# Mixed Chemistry on a Helical Surface: Fitting an Antibody to a TerB Family Protein

The target is a TerB family tellurite resistance protein from Gammaproteobacteria, and the sequence used here may be one domain of it. The binder is an antibody Fv, a heavy-chain variable domain paired with a light-chain one. Both the structures and the binding outcomes described below are computed from modelled complexes, not measured at the bench.

The site poses a mixed chemical problem. Much of it is helical, and greasy leucine and tyrosine side chains sit close to glutamates, an arginine and a loop rich in acidic residues. A binder has to bury the oily parts without stranding the charged ones.

Target sequence: MTRSHEISQVPSHVKMIMASISSYAKDGKYSVAELERIITIALEDGEVDADERRVLQTILEKASNVPFDDEVKPYITALSKLYL

Starting antibody, heavy chain then light chain: VH: EVQLVESGGGLVQPGGSLRLSCVASGFNFPYYQMNWVRQAPGKGLEWLSYIFPVGFLTYYADSVKGRFTISRDNAKNSMYLQMNSLRAEDTAVYYCVRSRVVYRNGEIAKMFESWGQGTLVTVSS VL: DIVMTQSPLSLPVTPGEPASISCRSSQSLLKNGLNFLDWYLQKPGQSPQLLIYLASDRASGVPDRFSGSGSGTDFTLKISRVEAEDVGVYYCMQSYNGFTFGQGTRLEIK

Predicted complex (target, then binder):
């Protein structure tokens, strides 16, 4: 009841980490759609603060080191250029 | 204040093409998911297309898939709709729409918070 | 495909009286405790504006005489006391899978 309400107060960078872990745990990879989900969380209020930037950088570094999906790399480059 | 200004509407024959533009201001355009929604004269609203902030992922309603292409130029704060193979039923006012996103209970909800004034497209012989 | 059905399609109302608009979806819009249902108002000659999101949350600047309720497949928009500025077409929209508007309910003063 009130405990699910507490989850909505979690800072965006923590939400990003939770989403990243869920995606990565499934198959050890990130798809473009999963990265877009994480970016959508970061941009909820139209800003990327310092904590969100640090988390995003970590996520993109992990995604760059998993070369199984060629479409992900150009997307990672575009995200880095626009937000980092 | 958020502003979305559409342009490029007009009269075109069936089978023709038209390109709509939307210029955004008053917010950080590259950070927002954007949409096109249309309304035929005297009719209801129909969502057409949606584009993610970096422009890689796009989605289309079945009614326009294969004929319409959404795109964006984040450096110009602009979104576009290329409309090909136009039909009489494409006659409508076309709205540029900014999504608002709410993350709650582990879900992403998207709603249409900011709308432009629309641009009229008339497809007629 | 999710079909959204509104009733009534036309709603003449006397100023000061309540109004109620129904929206039904062909599939449940409930996921993890959230109902993916919005309400929009399009006043005469204007672009649509968001009124209610997630079935019951009022958008910024929307008067508290507007309220949304319902869950799953059945949703209601209520206006406790209709004012002249409330005239226009009301649309529900599902955002559970894609985006689909209802056909609209025209509210007018009789």
């Amino acid at each position: 009841m009130t405990r699910s309400h507490e989850i909505s107060q979690v800072p965006s960078h923590v939400k990003m980490i939770m989403a990243s872990i869920s995606s990565y745990a499934k198959d050890g990879k990130y798809s473009v759609a999963e990265l877009e989900r994480i970016i959508t969380i970061a941009l909820e209020d139209g800003e990327v603060d310092a904590d969100e930037r640090r988390v995003l950088q970590t996520i993109l570094e992990k995604a760059s080191n998993v070369p199984f999906d060629d479409e992900v790399k150009p997307y990672i480059t575009a995200l880095s250029k626009l937000y980092l | 204040e958020v502003q979305l200004v559409e342009s490029g509407g007009g009269l075109v024959q069936p089978g023709g093409s038209l390109r709509l533009s939307c210029v955004a201001s008053g917010f950080n355009f590259p950070y927002y998911q954007m949409n096109w929604v249309r309304q035929a004269p005297g009719k209801g609203l129909e969502w057409l297309s949606y584009i993610f902030p970096v422009g890689f992922l796009t989605y289309y309603a079945d009614s326009v898939k294969g004929r319409f292409t959404i795109s964006r130029d984040n450096a110009k704060n602009s979104m576009y709709l290329q409309m090909n193979s136009l039909r009489a039923e494409d006659t409508a006012v076309y709205y540029c729409v900014r999504s608002r996103v709410v993350y709650r209970n582990g879900e992403i909800a998207k709603m249409f918070e900011s709308w432009g004034q629309g641009t009229l497209v008339t497809v007629s012989s | 495909d999710i079909v959204m059905t509104q009733s009534p399609l036309s709603l003449p109302v006397t100023p000061g009286e309540p109004a109620s608009i129904s929206c039904r979806s062909s599939q449940s819009l409930l996921k993890n405790g959230l109902n993916f249902l919005d309400w929009y108002l399009q006043k005469p000659g204007q672009s649509p504006q968001l009124l209610i999101y997630l079935a019951s949350d009022r958008a910024s600047g929307v008067p508290d005489r507007f309220s949304g309720s319902g869950s799953g497949t059945d949703f209601t928009l209520k206006i406790s006391r209709v004012e002249a500025e409330d005239v226009g077409v009301y649309y529900c929209m599902q955002s559970y899978n894609g985006f689909t508007f209802g056909q609209g309910t025209r509210l007018e003063i009789k």

Residues are numbered sequentially along each chain, not by an antibody numbering scheme. All the contacts discussed come from the heavy chain. Its first two binding loops, CDR-H1 and CDR-H2, cover the target's Leu43, Tyr75, Leu79, Leu82 and Tyr83, while CDR-H3 runs past the target's Lys15, Arg37, Thr40, Ile41 and Glu44. Each mutant below is built on the incumbent, the best design so far.

## Heavy-chain p.Tyr31Gln

The first mutant carries the substitution p.Tyr31Gln in CDR-H1. It is predicted to impair binding, so the starting design remains the incumbent. Heavy-chain Tyr31 nestles among the target's Leu43, Gly46, Glu47, Val48 and Tyr83. The model cannot place the glutamine with confidence, so its contacts are unclear. A likely reason for the loss is that glutamine is more polar than tyrosine and offers less to a largely nonpolar patch.

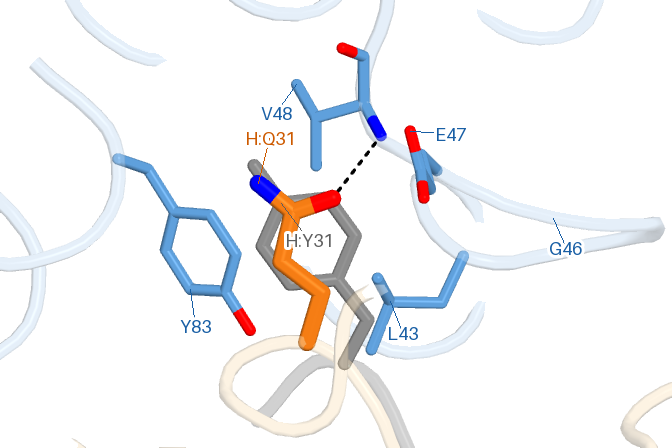
Heavy-chain p.Tyr31Gln beside the target's Leu43, Gly46, Glu47, Val48 and Tyr83, with the old side chain in gray, the new one in orange and the target's residues in blue. Only one of the repeated predictions is pictured each time, with dashes for its possible hydrogen bonds; only those that persist from model to model count as bonds in the text.

## Heavy-chain p.Pro30Lys, p.Tyr32Leu, p.Phe56His and p.Val102Ala

This mutant combines four substitutions: p.Pro30Lys and p.Tyr32Leu in CDR-H1, p.Phe56His in CDR-H2 and p.Val102Ala in CDR-H3. Together they are predicted to destabilize the complex, and the incumbent stays.

Before the change, heavy-chain Pro30 touches the target's Leu82 and its backbone hydrogen-bonds to Tyr83. Heavy-chain Tyr32 rests on the target's Gly46, Phe56 covers Pro74, Tyr75 and Ala78, and Val102 makes only slight contact with Glu44. None of the four new side chains settles into a reliable position. Swapping phenylalanine for the more polar histidine may cost some greasy contact, but nothing here separates the four effects.

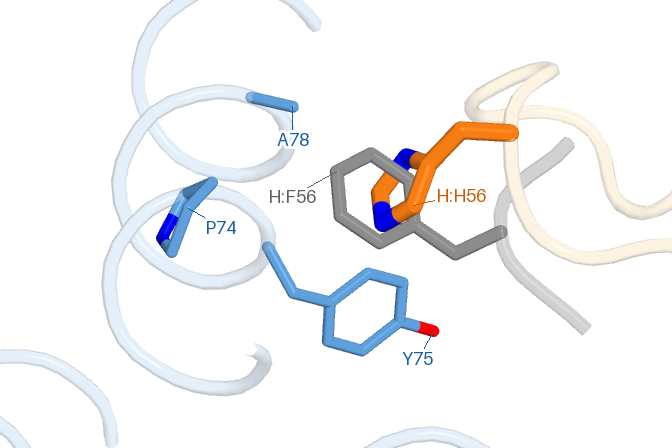
Heavy-chain p.Phe56His near the target's Pro74, Tyr75 and Ala78.

## Heavy-chain p.Val101Ile

The substitution p.Val101Ile falls in CDR-H3. The modelled interaction gets stronger, and this mutant becomes the new incumbent. Valine and isoleucine both lie against the target's Thr40, while heavy-chain Phe56 gives up its contact with the target's Ala78. The listed contacts therefore don't account for the gain. Isoleucine's slightly larger nonpolar side chain may simply fill the space better.

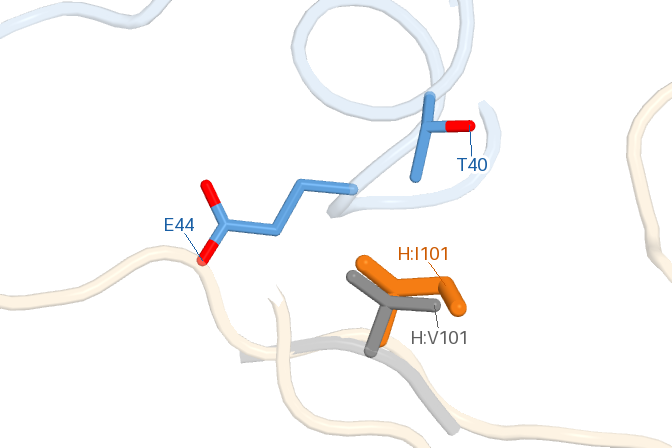
Heavy-chain p.Val101Ile beside the target's Thr40 and Glu44.

## Heavy-chain p.Val102Leu

One position along, the substitution is p.Val102Leu. It is predicted to be damaging, and the incumbent is retained. Heavy-chain Val102 only grazes the target's Glu44, and the leucine has no dependable placement in the model. With so little contact to lose, the interface doesn't explain the result.

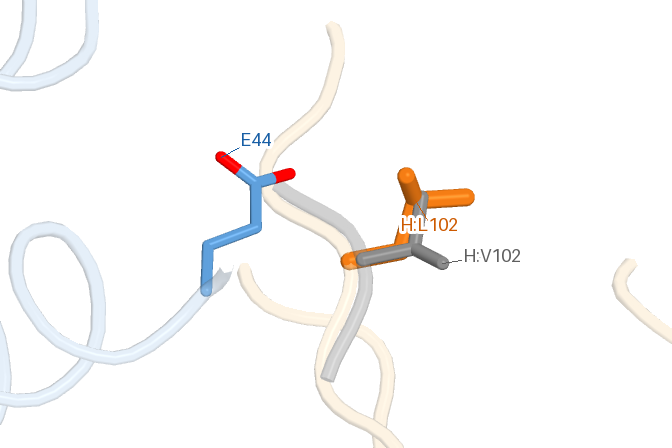
Heavy-chain p.Val102Leu near the target's Glu44.

## Heavy-chain p.Gly106Asp

Here p.Gly106Asp puts a charged side chain into CDR-H3. It is predicted to improve binding, and the mutant is carried forward. Heavy-chain Gly106 has no side chain to offer and meets the target's Arg37 through a backbone hydrogen bond. Asp106 instead forms a salt bridge with that arginine. The pairing of opposite charges is a plausible source of the gain.

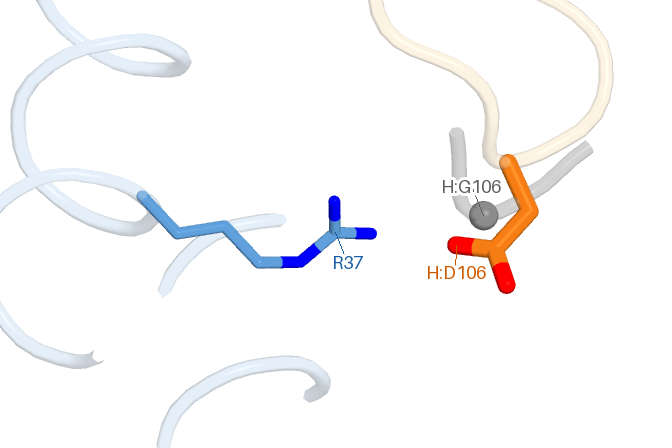
Heavy-chain p.Gly106Asp facing the target's Arg37.

## Heavy-chain p.Tyr103Asn

The next substitution, p.Tyr103Asn, replaces a large aromatic residue in CDR-H3 with a small polar one. The modelled interaction gets weaker, and the incumbent holds its place. Heavy-chain Tyr103 covers the target's Lys15 and Ile41, and its backbone hydrogen-bonds to Glu44. Asn103 keeps the backbone bond and leans on Glu44, but loses the other two contacts. Heavy-chain Asp106 also loses its salt bridge with the target's Arg37, and heavy-chain Ile108 no longer touches that arginine. The smaller side chain probably leaves too much surface uncovered.

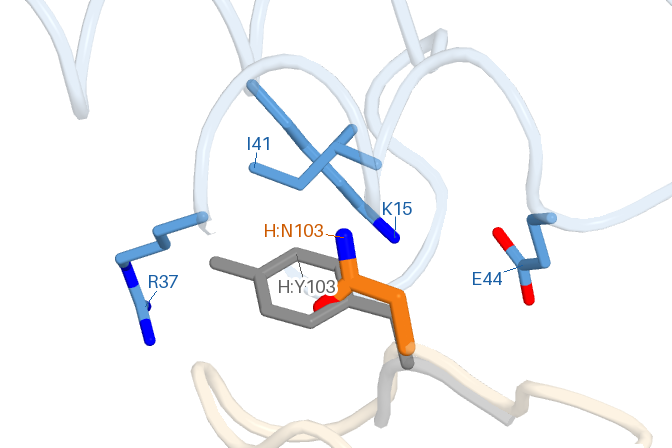
Heavy-chain p.Tyr103Asn among the target's Lys15, Arg37, Ile41 and Glu44.

## Heavy-chain p.Tyr103Asp

At the same position, p.Tyr103Asp adds a negative charge. This mutant is predicted to be severely damaging, much worse than the incumbent, which is kept. The aspartate has no trustworthy position in the model, so its contacts can't be read. Asparagine is close to aspartate in size but uncharged, and its predicted loss is smaller. That suggests the added charge is unwelcome, perhaps because the target's Glu44 is also negative.

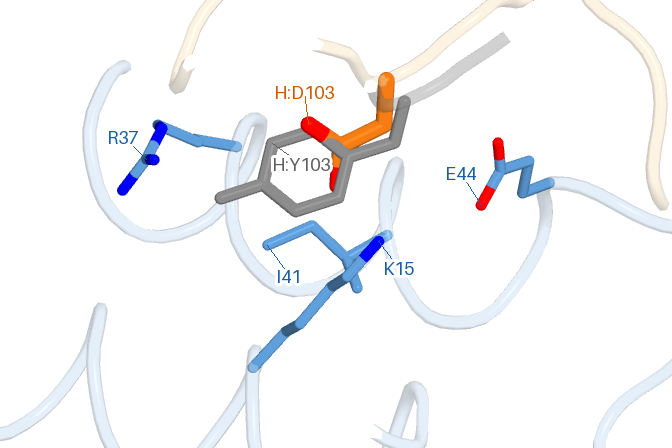
Heavy-chain p.Tyr103Asp near the target's Lys15, Arg37, Ile41 and Glu44.

## Heavy-chain p.Phe52Asn

In CDR-H2, p.Phe52Asn trades an aromatic ring for a compact amide. It is predicted to stabilize the complex, and the mutant becomes the incumbent. Heavy-chain Phe52 lies against the target's Glu36 and has no polar group in its side chain to offer it. Asn52 stays in contact with Glu36 and adds a hydrogen bond, which likely suits a charged partner better. Heavy-chain Pro30 also regains contact with the target's Leu82.

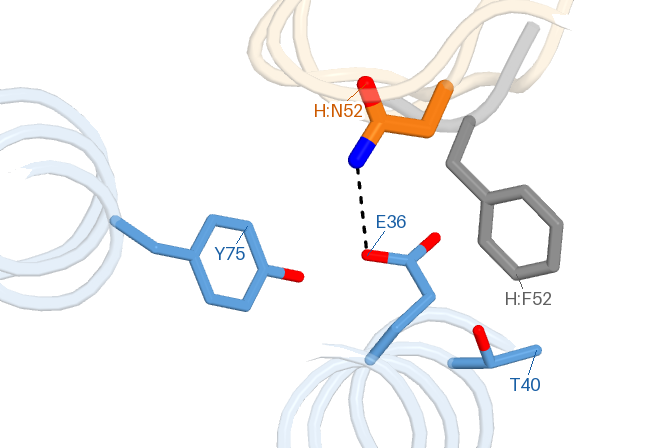
Heavy-chain p.Phe52Asn beside the target's Glu36, Thr40 and Tyr75.

## Heavy-chain p.Tyr103Asn, now with Asn52

The substitution p.Tyr103Asn returns, this time on the incumbent that carries heavy-chain Asn52. Again it is predicted to impair binding, and the incumbent is unchanged. Asn103 keeps the backbone hydrogen bond to the target's Glu44 but gives up tyrosine's contacts with Lys15 and Ile41. Heavy-chain Asp106 once more loses its salt bridge with the target's Arg37, while heavy-chain Val54 gains contact with Tyr75. As before, lost coverage is the simplest explanation.

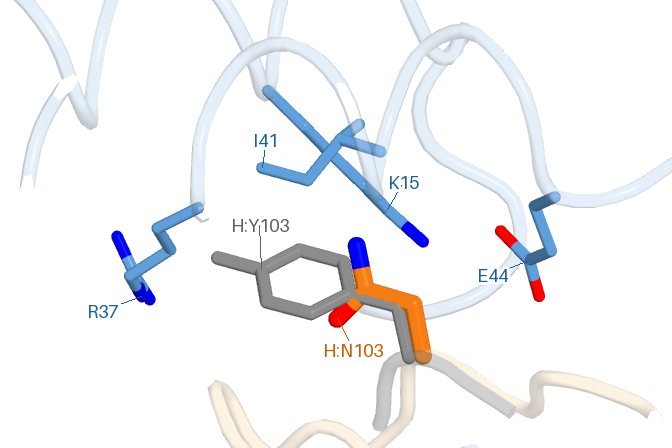
Heavy-chain p.Tyr103Asn, on the Asn52 background, near the target's Lys15, Arg37, Ile41 and Glu44.

## Heavy-chain p.Pro53Thr, p.Ser99Asn, p.Tyr103Asn and p.Ile108Gln

This mutant makes four substitutions at once: p.Pro53Thr in CDR-H2, and p.Ser99Asn, p.Tyr103Asn and p.Ile108Gln in CDR-H3. The set is predicted to be advantageous, and it becomes the incumbent.

Heavy-chain Pro53 swaps its contact with the target's Leu43 for a hydrogen bond from Thr53 to Tyr83. Position 99 has no steady target contact before or after. Asn103 now touches the target's Ile41, and its side chain hydrogen-bonds to Glu44 and to the backbone of Thr40 and Ile41, while its own backbone still bonds to Glu44. Gln108 keeps heavy-chain Ile108's contacts with the target's Arg37 and Thr40 and adds a hydrogen bond to the backbone of Arg37. Elsewhere, heavy-chain Gln33 gains hydrogen bonds to Glu36 and Thr40, and heavy-chain Tyr31 reaches Leu82.

There are costs too. Heavy-chain Pro30 loses Leu82, Ile101 loses a contact with Glu44, and Asp106 loses its salt bridge with Arg37. The new hydrogen bonds may outweigh these losses. Asparagine at 103 fares poorly alone, so its neighbours seem to matter, but which of them helps is unresolved.

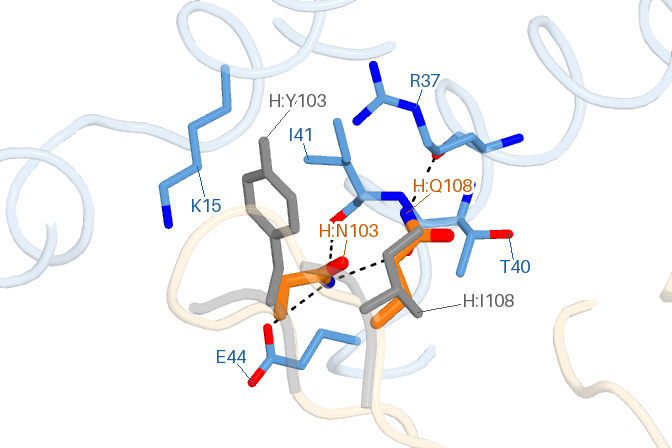
Heavy-chain p.Tyr103Asn and p.Ile108Gln among the target's Lys15, Arg37, Thr40, Ile41 and Glu44.

## Heavy-chain p.Val102Ile

The substitution p.Val102Ile revisits a position at the edge of the contact area. It is predicted to be tolerated, with no real change, so the incumbent stays. Both side chains only brush the target's Glu44. Isoleucine and leucine are the same size, so size alone doesn't explain why leucine does worse here, though the two were tried on different backgrounds.

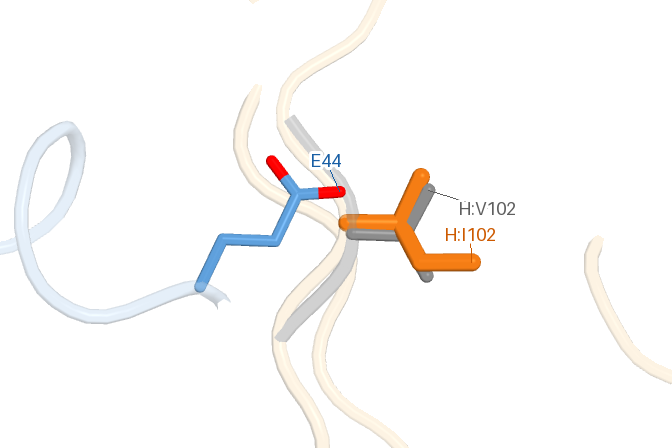
Heavy-chain p.Val102Ile near the target's Glu44.

## Heavy-chain p.Tyr31Met

Back in CDR-H1, p.Tyr31Met replaces the aromatic ring with a flexible, nonpolar chain. Predicted binding is about the same, and the incumbent is kept. Methionine holds on to the target's Leu43, Gly46, Leu82 and Tyr83 but drops Glu47 and Val48. Set against the weaker glutamine mutant, this suggests that nonpolar bulk matters more here than aromaticity.

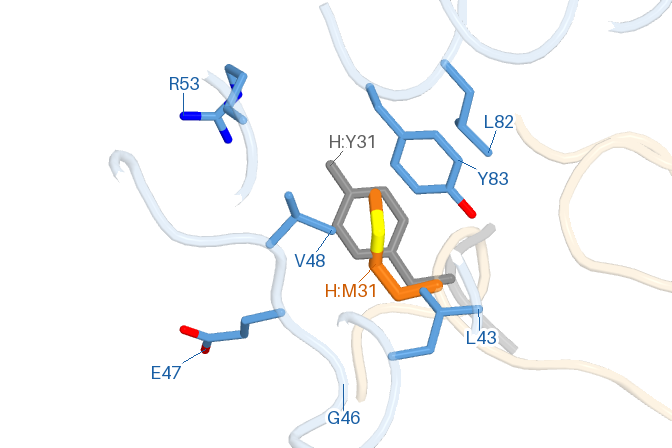
Heavy-chain p.Tyr31Met among the target's Leu43, Gly46, Glu47, Val48, Arg53, Leu82 and Tyr83.

## Heavy-chain p.Pro30Ile

Next door, the substitution is p.Pro30Ile. The model sees it as neutral, and the incumbent does not change. Heavy-chain Pro30 only skims the target's Leu82 and Tyr83, whereas Ile30 sits firmly against both and its backbone hydrogen-bonds to Tyr83. Heavy-chain Thr53 and Asn74 also gain contacts, with Leu43 and Leu82 respectively, while heavy-chain Tyr31 loses Leu82. On paper the contacts improve, yet the prediction does not, and the model gives no clear reason.

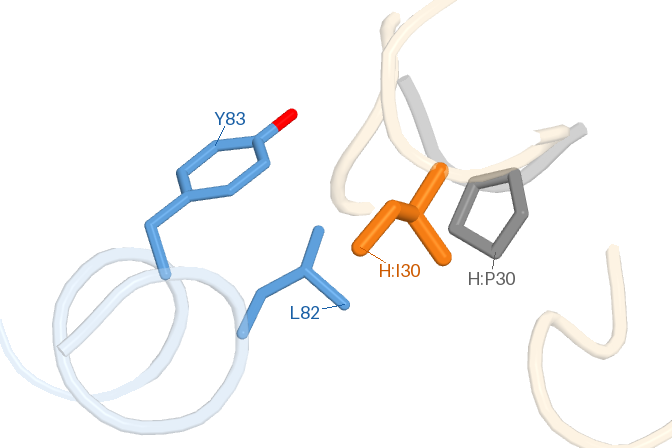
Heavy-chain p.Pro30Ile against the target's Leu82 and Tyr83.

## Heavy-chain p.Tyr31Ile, p.Tyr32Ser, p.Val54Tyr and p.Leu57Pro

Four substitutions arrive together: p.Tyr31Ile and p.Tyr32Ser in CDR-H1, p.Val54Tyr and p.Leu57Pro in CDR-H2. The combination is predicted to destabilize the complex badly, and the incumbent stands.

The residues replaced do much of the greasy work. Heavy-chain Tyr31 covers the patch from the target's Leu43 to Tyr83, and Tyr32 rests on Gly46. Heavy-chain Val54 fits among Tyr75, Ala78, Leu79 and Leu82, and Leu57 touches Val32 and Glu36. None of the replacements has a confident position. The bulkier tyrosine at 54 may not fit where valine does, but the blame cannot be divided.

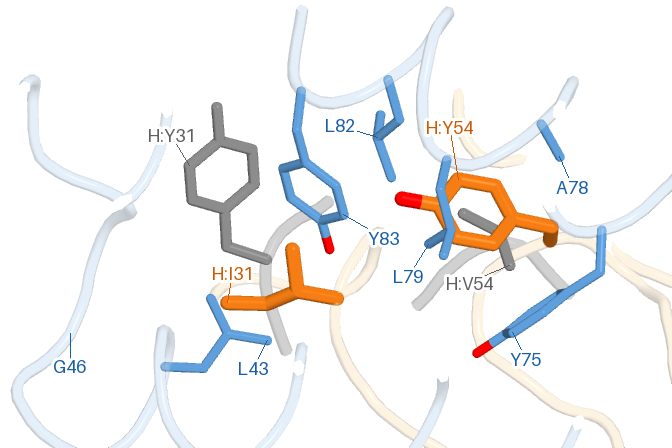
Heavy-chain p.Tyr31Ile and p.Val54Tyr near the target's Leu43, Gly46, Tyr75, Ala78, Leu79, Leu82 and Tyr83.

## Heavy-chain p.Gln108Trp

In CDR-H3, p.Gln108Trp installs the largest natural side chain. The modelled interaction gets much weaker, and the incumbent remains. Tryptophan touches the target's Arg37, Thr40 and Ile41, one residue more than glutamine does, but the hydrogen bond to the backbone of Arg37 disappears. Heavy-chain Asn103 is also displaced from Ile41. The likely lesson is that the added bulk disturbs its surroundings and does not repay the lost polar contact.

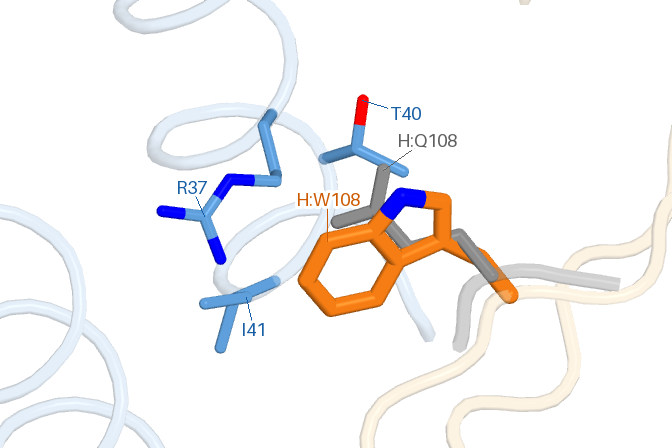
Heavy-chain p.Gln108Trp beside the target's Arg37, Thr40 and Ile41.

## Heavy-chain p.Asn28Gln

At the rim of CDR-H1, p.Asn28Gln lengthens a side chain but keeps its amide. It is predicted to be tolerated, and the incumbent is retained. Both residues make only marginal contact with the target's Gly46. Nearby, heavy-chain Tyr31 gains a hydrogen bond to Arg53 but leaves Leu43 and Val48, and heavy-chain Thr53 picks up Leu43. Such similar chemistry at the margin would be expected to change little.

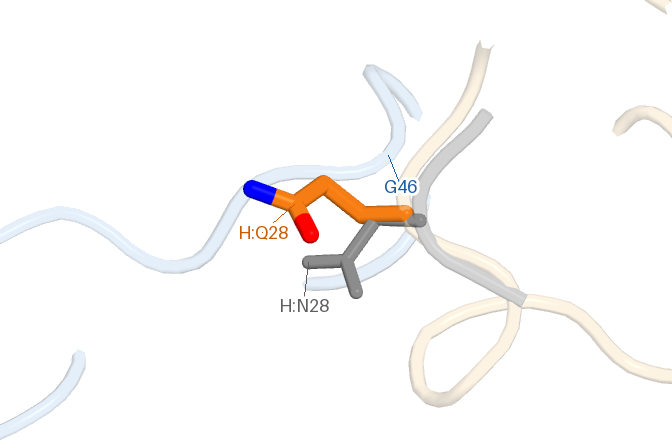
Heavy-chain p.Asn28Gln near the target's Gly46.

## Heavy-chain p.Asp106Gly

The substitution p.Asp106Gly restores the residue found in the starting design. Predicted binding holds level, so the incumbent keeps its aspartate. In this background heavy-chain Asp106 barely meets the target's Arg37, its salt bridge having gone when the four-part mutant was adopted. Gly106 makes a backbone hydrogen bond to the same arginine. With the charge pairing already lost, removing the aspartate probably costs little.

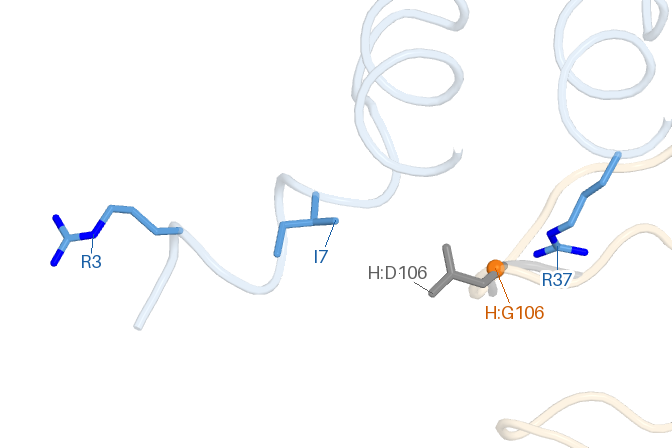
Heavy-chain p.Asp106Gly near the target's Arg3, Ile7 and Arg37.

## The best design

The overall best is the mutant with heavy-chain Asn52, Thr53, Asn99, Ile101, Asn103, Asp106 and Gln108. Its light chain is unchanged, and its predicted binding is far better than that of the starting design.

Final antibody, heavy chain then light chain: VH: EVQLVESGGGLVQPGGSLRLSCVASGFNFPYYQMNWVRQAPGKGLEWLSYINTVGFLTYYADSVKGRFTISRDNAKNSMYLQMNSLRAEDTAVYYCVRNRIVNRNDEQAKMFESWGQGTLVTVSS VL: DIVMTQSPLSLPVTPGEPASISCRSSQSLLKNGLNFLDWYLQKPGQSPQLLIYLASDRASGVPDRFSGSGSGTDFTLKISRVEAEDVGVYYCMQSYNGFTFGQGTRLEIK

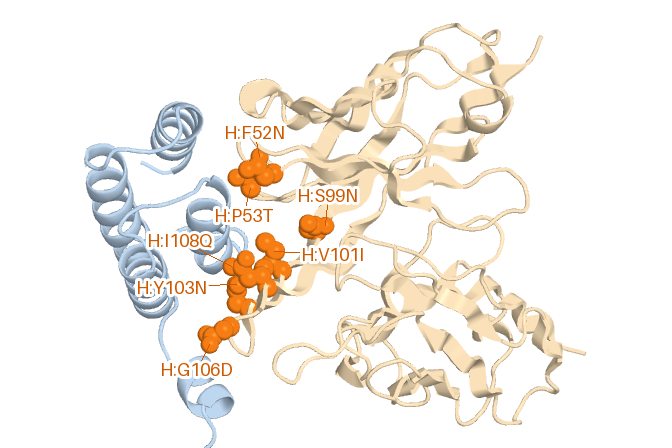
The whole final complex, with the target in pale blue, the binder in pale orange and the side chains that differ from the start shown as orange spheres.

## What this target wants from a binder

The predictions favor a greasy centre with polar contacts around it. At heavy-chain 31, a large nonpolar or aromatic side chain suits the patch around the target's Leu43, Leu82 and Tyr83: tyrosine and methionine score alike, and glutamine is worse. Heavy-chain Val54, Phe56 and Leu57 cover the neighbouring nonpolar surface. They changed only within damaging groups, so keeping them is a cautious choice, not a proven need.

Opposite the target's Glu36, a small side chain that can hydrogen-bond is preferred, as with Asn52. In CDR-H3, isoleucine at 101 is favored over valine, while 102 accepts valine or isoleucine but not, on the evidence here, leucine.

Position 103 depends on context. Tyrosine beats asparagine when only that residue changes, yet asparagine belongs to the favored set with Thr53, Asn99 and Gln108. Aspartate, close to the target's Glu44, is best avoided. At 108, glutamine works within that set, and tryptophan looks much too costly. An aspartate at 106 helps when it can pair with the target's Arg37, and matters little once that pairing is gone.

The broader lesson is to match side chains to their immediate neighbours, and to retest a substitution when those neighbours change.